Researcher: The target is Spiribacter SecB, a bacterial protein-export chaperone, and the site lies mostly on its beta strands. The binder is a nanobody, numbered sequentially along the chain.

Target sequence: MQLENYFFKRLLVDAQLPDGEDDPQFERSPAVNTEIELYPHIEDENRYQLRMTIMRDEAELGPGTYDVEVEVYGFFSVSPDWPEDERETVVRITGASILYGAAREHLLSVTARGPWPALMLPTVSFAPSAE

Starting nanobody: QVQLVESGGGLVQAGGSLRLSCTASGRTSDIFEMAWFRQAPGKERDRVSAINVNDGFGWYHDSVKGRFTISRDNAKNTVYLQMNSLKPEDTAVYYCAADLLSSITSTNDYDYWGQGTQVTVSS

Backbone model:
């Protein structure tokens, strides 16, 4: 499986500033909601688009945190030698891990110059039994 | 600046097929994705299928996988939804929607919508 290309369609980082007497809350593995959608190519069964969104719950925002919105697209090819019935699973699991890692590093880089400690996306697994 | 016109809806018996079309006009070069939504009476509007019109990647909701096929004809600025093995539960108004690459709206919002076409599946 190869990542052929990827891009961020939307990347928002908004530092949540103090509003007077509240103390900032600086640490944490931020809670995020991650969704993935798999788009097989309609004519080439070896090509896939993966769409990933990463968002924060508004209830967890406060001074010393970052609000984020990420929409990232990855384009993958799978070798014709892969079993046809396994191709979607490998893209969904491994492809999602690749895009999530790219988002983690990009958000870390952007927030490294921000007013709060840099945002580090939590470790997640994309290999659940129910997917 | 973009207009979407759906066609191909109608009445069909369970197990039958329909092909919906959505033709885009206006400033179509900015379109990144086109999608089909459906809304049954008293229900929320749900996304059924989507296609990246530039590169031809298609997505399907689990409830329609294997039965519905999305396709495109970029020369005509048209996407199609081939609906096979229709069930009474597929009865809804089907809407075409388009999302622009240049859009700054929130994630999962679509910029333009058609007026809808009725699909009715009788038992």
């Amino acid at each position: 499986m190869q990542l052929e290309n990827y891009f961020f369609k939307r990347l928002l980082v908004d530092a949540q500033l103090p509003d007077g007497e509240d103390d900032p809350q600086f640490e944490r593995s931020p809670a995020v909601n991650t969704e993935i959608e798999l788009y097989p190519h309609i004519e080439d069964e070896n090509r896939y688009q993966l769409r990933m969104t990463i968002m924060r719950d508004e209830a967890e925002l406060g001074p010393g945190t970052y609000d984020v919105e990420v929409e990232v697209y990855g384009f993958f090819s799978v070798s014709p030698d892969w079993p046809e019935d396994e191709r979607e699973t490998v893209v969904r699991i491994t492809g999602a891990s690749i895009l999530y890692g790219a988002a983690r590093e990009h958000l870390l880089s952007v927030t490294a110059r921000g007013p709060w400690p840099a945002l580090m996306l939590p470790t997640v697994s994309f290999a659940p039994s129910a997917e | 600046q973009v207009q979407l016109v759906e066609s191909g809806g109608g009445l069909v018996q369970a197990g039958g097929s329909l092909r919906l079309s959505c033709t885009a006009s206006g400033r179509t070069s900015d379109i990144f994705e086109m999608a089909w939504f459906r809304q049954a009476p008293g229900k929320e509007r749900d996304r059924v299928s989507a296609i990246n019109v530039n590169d031809g990647f298609g997505w399907y909701h689990d409830s329609v996988k294997g039965r519905f096929t999305i396709s495109r004809d970029n020369a005509k600025n048209t996407v199609y939804l081939q609906m096979n093995s229709l069930k009474p539960e597929d009865t809804a108004v089907y809407y075409c929607a388009a999302d622009l690459l240049s859009s700054i709206t929130s994630t999962n919002d679509y910029d333009y919508w058609g007026q809808g076409t009725q699909v009715t599946v009788s038992s």

Modeller: All structures and outcomes here are computational predictions, and real binding may differ. Each variant is compared with the parent, the best design so far.

Researcher: What does G58L+L100S do to the nanobody?

Modeller: It is predicted to bind more weakly. In CDR2, L58 keeps glycine's backbone hydrogen bond to target P40 and adds contact with I42. CDR3 position 100 only grazes target K9 either way. These contacts don't explain the loss.

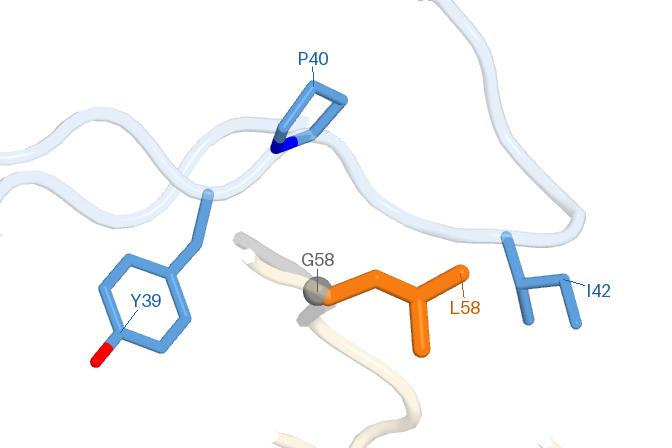
G58L near target Y39, P40 and I42, with the old side chain gray, the new one orange and target residues blue. The close-ups each come from a single predicted structure, whose polar contacts are dashed; the discussion ignores those that don't recur across predictions.

Researcher: And G56L+F57L, both in CDR2?

Modeller: Predicted affinity falls sharply, and the binder cannot be placed reliably. In the parent, G56 bonds to the backbone of target I42, while F57 lies against target Y39, H41, R47, Y48, Q49 and F75. Losing either glycine's flexibility or the broad ring could be responsible.

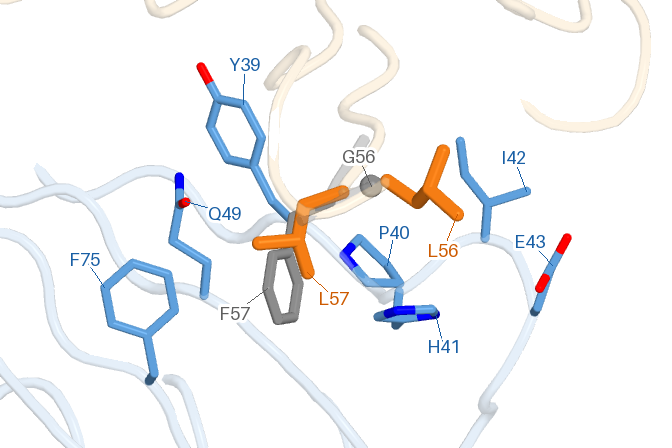
G56L+F57L with target Y39, H41, I42, Q49 and F75.

Researcher: What about A50V+T105Y?

Modeller: A large predicted loss, again without a dependable pose. The parent's A50, in CDR2, brushes target Y39, and its T105, in CDR3, makes a backbone hydrogen bond with target R10. Both replacements are bulkier, but their effects can't be separated.

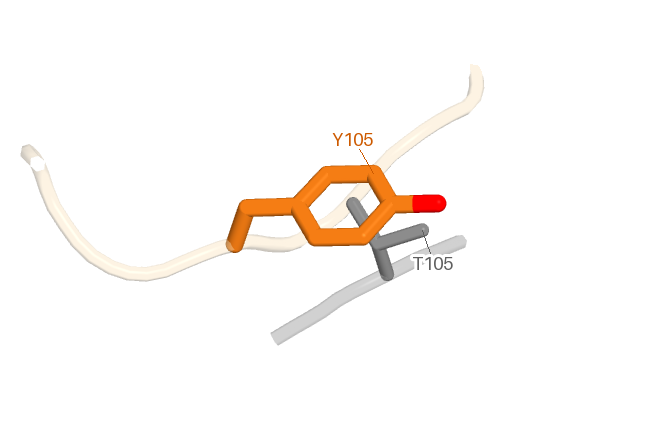
T105Y, overlaid on the parent's pose, with no target residue near enough to draw.

Researcher: How does G58A+T107V fare?

Modeller: It is predicted to bind more tightly and becomes the parent. A58 preserves the backbone bond to target P40. In CDR3, T107 rested against target E71, whereas V107 meets R10, T53 and M55. Replacing a hydroxyl with a methyl plausibly suits the greasy methionine, though either mutation could contribute. Binder I104 loses its backbone bond to R10.

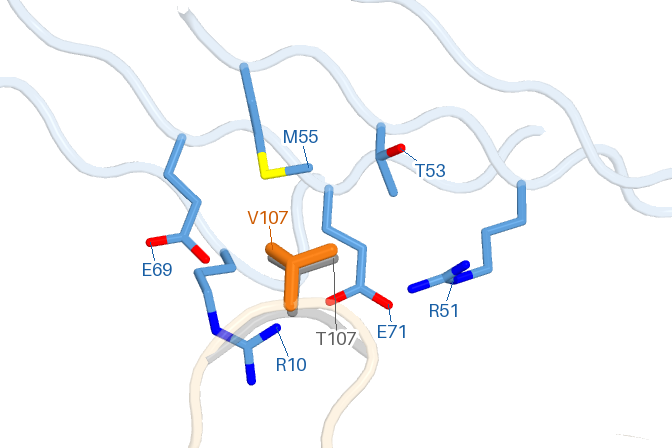
T107V with target R10, T53, M55 and E71.

Researcher: What happens with G56N+D99E?

Modeller: Predicted affinity falls. N56 retains the backbone bond to target I42. In CDR3, E99 keeps aspartate's salt bridge to target K9 and its unfavorable proximity to E71. The contacts offer no clear cause.

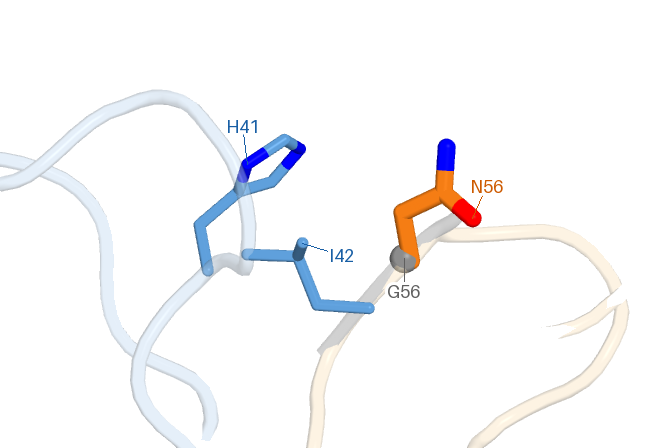
G56N beside target H41 and I42.

Researcher: And F57I+A58Y?

Modeller: This is a far poorer predicted binder, with no trustworthy placement. Branched isoleucine probably can't cover the patch around target Y39 and F75 as a flat ring does, and tyrosine may crowd the backbone pairing with P40.

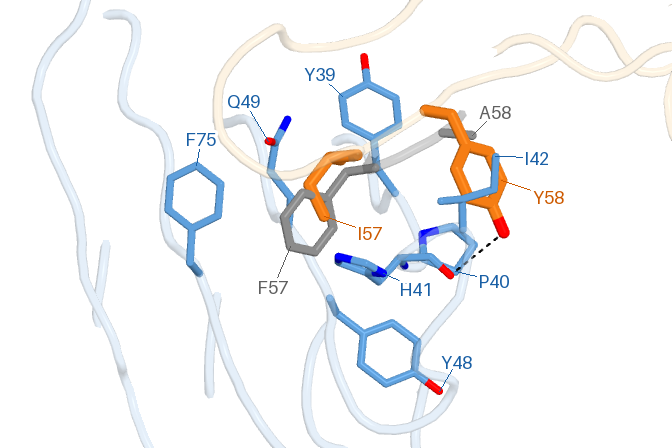
F57I+A58Y with target Y39, P40, I42 and F75.

Researcher: What comes of I51L+D99Y?

Modeller: Predicted affinity is about unchanged, so the parent stays. CDR2 position 51 touches target I42 either way. Y99 gives up the K9 salt bridge but lies against target K9 and E71, hydrogen bonding to both. Those contacts, and relief of the repulsion from E71, may offset the lost charge pair.

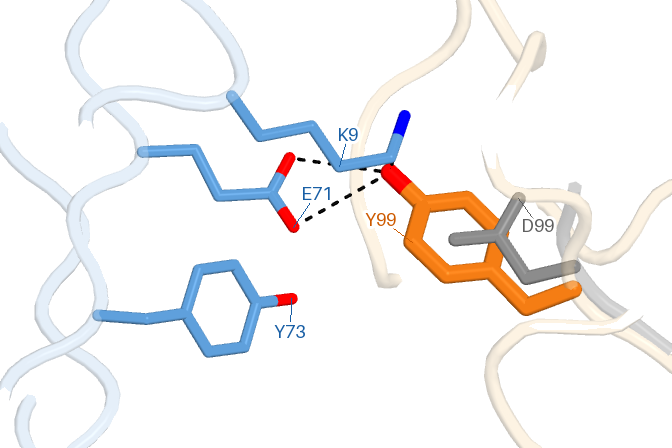
D99Y with target K9, E71 and Y73.

Researcher: And I51V+L100H?

Modeller: A predicted loss. The shorter V51 scarcely reaches target I42, and H100 lacks the backbone hydrogen bond that L100 makes with target K9 in this parent. Either could matter, even though binder I104 regains its bond to R10.

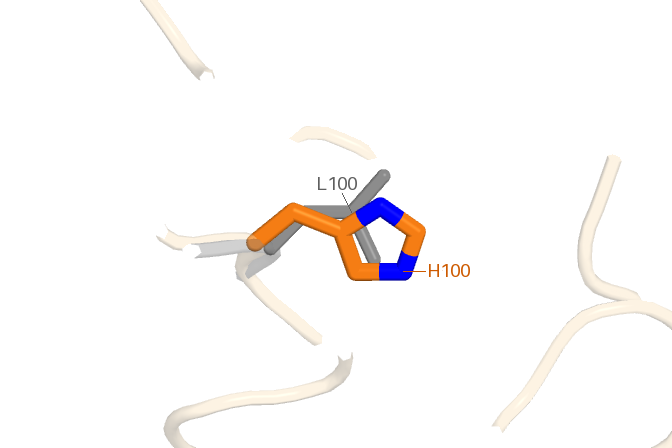
L100H, with no target residue within drawing range.

Researcher: How about G56D+F57I?

Modeller: It is predicted to bind much more weakly, and its pose is uncertain. The parent's G56 pairing with target I42 and its F57 packing are both at stake. Ring loss recurs here as a suspect, though the new acid may also hurt.

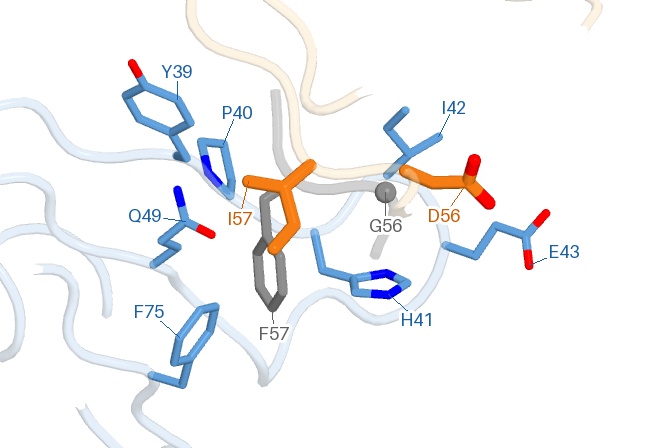
G56D+F57I with target Y39, H41, I42, E43 and F75.

Researcher: What does L101F+S106R do in CDR3?

Modeller: Predicted affinity rises, and both mutations carry forward. Position 101 only skims target K9, before and after. S106 had little contact with target R10 and E69, but R106 makes a backbone bond with R10 and lies along E69, forming a salt bridge. Binder D99 and T105 also gain interactions with R10. The long, positive arginine looks the likelier contributor.

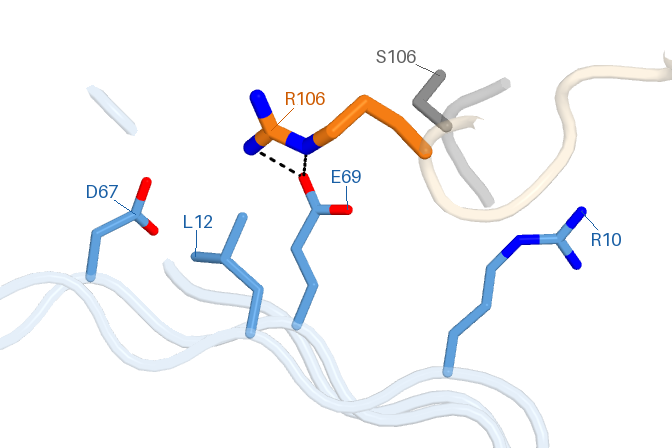
S106R with target R10, L12, D67 and E69.

Researcher: And N54Q+N108G?

Modeller: A predicted gain, making this the parent. CDR2 position 54 has no lasting target contact either way, and G108 in CDR3 gives up asparagine's hydrogen bond to target R51. Meanwhile, binder D55 gains a hydrogen bond to target H41 and a salt bridge to target R47. The benefit may be indirect, through how the loops settle.

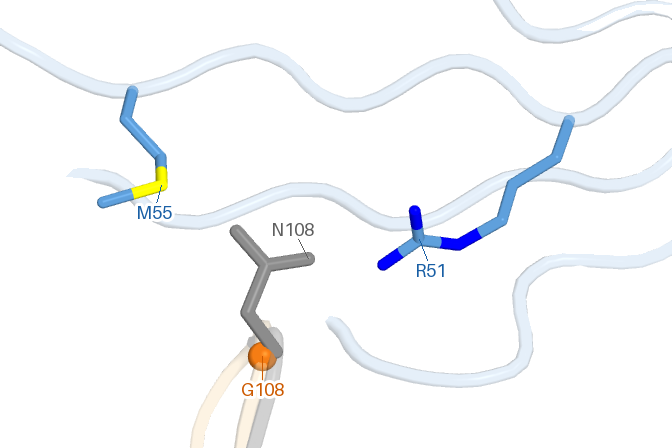
N108G near target R51 and M55.

Researcher: What about F57Y+F101L?

Modeller: Predicted binding stays about level, and the parent is kept. Y57 covers the same patch as phenylalanine and adds a hydrogen bond to target R47, while binder D55 loses one to H41. L101 remains at the fringe of target K9. This suggests that either ring serves at 57, and that F101 contributes little.

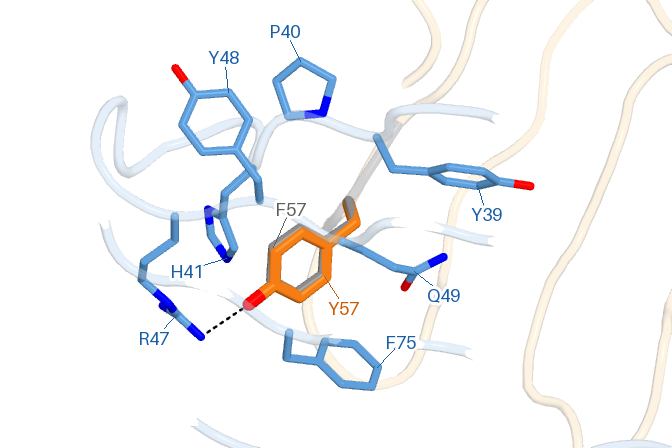
F57Y with target Y39, H41, R47, Y48, Q49 and F75.

Researcher: How does F57L+A58Q compare?

Modeller: Predicted affinity drops steeply. L57 still meets target Y39, H41, Q49 and F75, but no longer reaches target R47 or Y48. Q58 touches I42 but loses the backbone bond to P40, and binder D55 loses the interactions it had gained. Both mutations appear to loosen CDR2.

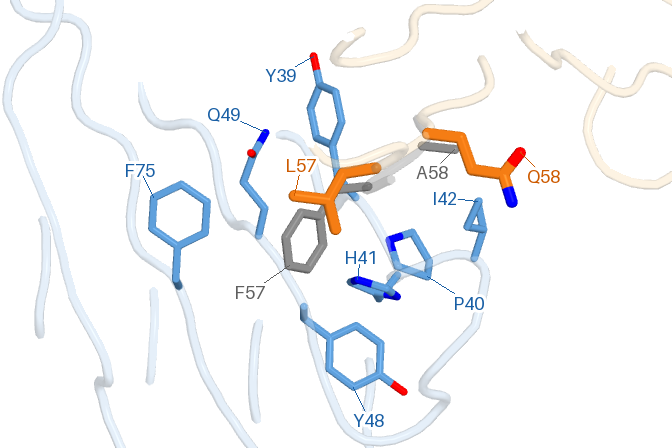
F57L+A58Q with target Y39, P40, I42, Y48 and F75.

Researcher: And E33Q+A50G?

Modeller: It is a much poorer predicted binder. In the parent, CDR1's E33 hydrogen bonds to target Y39, and both E33 and A50 rest against that ring. Q33 bonds to target Y73 instead, and G50, lacking the methyl, loses contact. Leaving Y39 less enclosed is a plausible cause, though binder D99 and S103 also lose interactions with R10.

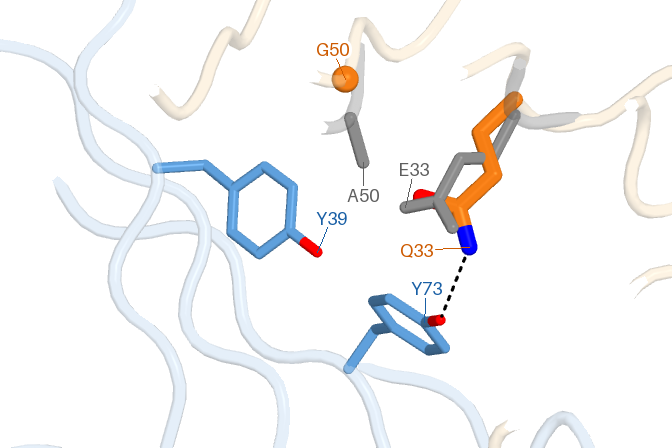
E33Q+A50G with target Y39 and Y73.

Researcher: What happens with W59R+R106E?

Modeller: The variant is predicted to bind more weakly. In CDR2, R59 keeps tryptophan's contacts with target E37 and Y39 but brings positive charge near R92. E106 loses arginine's hold on target R10, L12 and E69. Each mutation puts a charge where the target probably repels it.

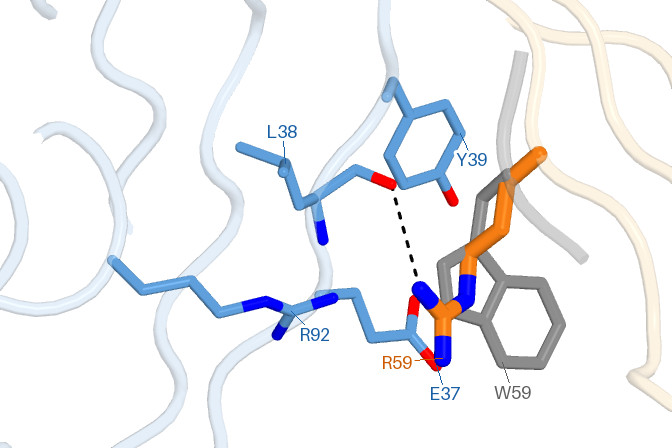
W59R with target E37, L38, Y39 and R92.

Researcher: And A58L+F101H?

Modeller: Predicted affinity falls. L58 keeps the backbone bond to target P40 and adds contact with I42, while H101, like phenylalanine, hardly meets K9. No lost bond accounts for it, but leucine at 58 has now accompanied a predicted loss with different partner mutations, hinting that bulk is unwelcome there.

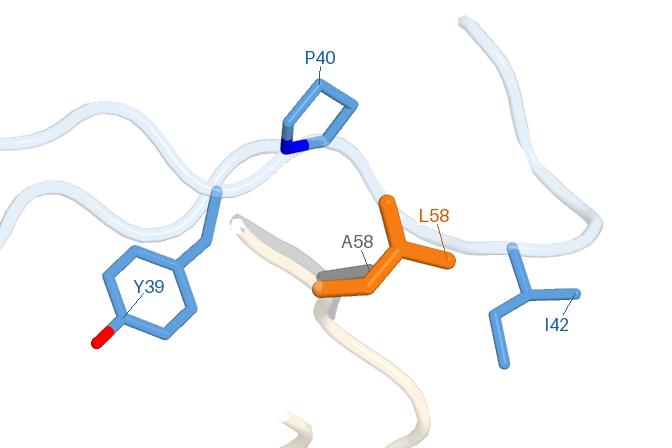
A58L with target Y39, P40 and I42.

Researcher: What does F32Y+T105V do?

Modeller: It brings a large predicted loss. CDR1's F32 lies against target F7, K9 and Y73. Y32 keeps only Y73 of these and hydrogen bonds to Q49, so its hydroxyl may draw the ring out of place. V105 keeps the backbone bond to target R10 but loses threonine's side-chain bond. Binder D55 and D99 also lose salt bridges, and neither mutation can be singled out.

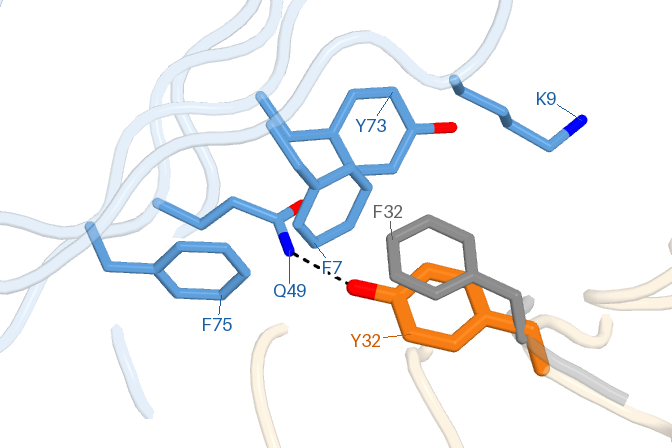
F32Y with target F7, K9, Q49, Y73 and F75.

Researcher: Which design is best overall?

Modeller: The one carrying N54Q+G58A+L101F+S106R+T107V+N108G. It is a far better predicted binder than the start, with a confidently modelled interface.

Its sequence: QVQLVESGGGLVQAGGSLRLSCTASGRTSDIFEMAWFRQAPGKERDRVSAINVQDGFAWYHDSVKGRFTISRDNAKNTVYLQMNSLKPEDTAVYYCAADLFSSITRVGDYDYWGQGTQVTVSS

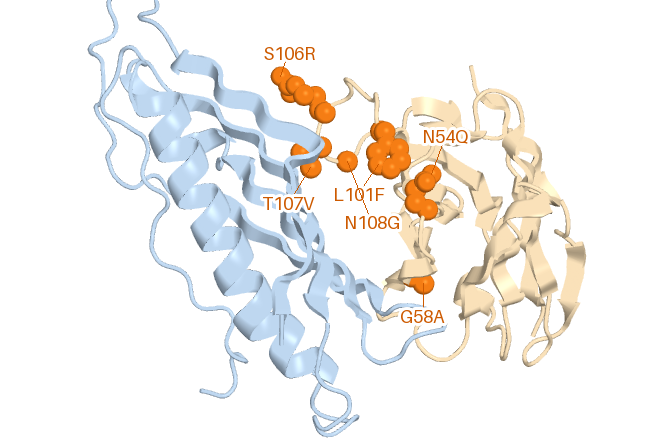
The final complex, with the target pale blue, the binder pale orange and side chains changed from the start as orange spheres.

Researcher: So what does this target want from a binder?

Modeller: Since mutations come in pairs, individual preferences are inferences. The predictions favor an aromatic ring, phenylalanine or tyrosine, at binder position 57, across the patch around target Y39 and F75. Its neighbors do best small, with G56 and A58 pairing with the backbone of target I42 and P40, while D55 engages target H41 and R47. Binder E33, A50 and W59 surround target Y39, and F32 covers F7, K9 and Y73.

In CDR3, they favor a long positive side chain at 106 for target E69, a small hydrophobic one at 107 near M55, and threonine's hydroxyl at 105 for R10. Position 99 accepts aspartate or tyrosine beside target K9.

They argue against aliphatic residues at 57, bulk at 56 or 58, removing the hydroxyl at 105 or adding one at 32, and placing like charges near target E69 or R92.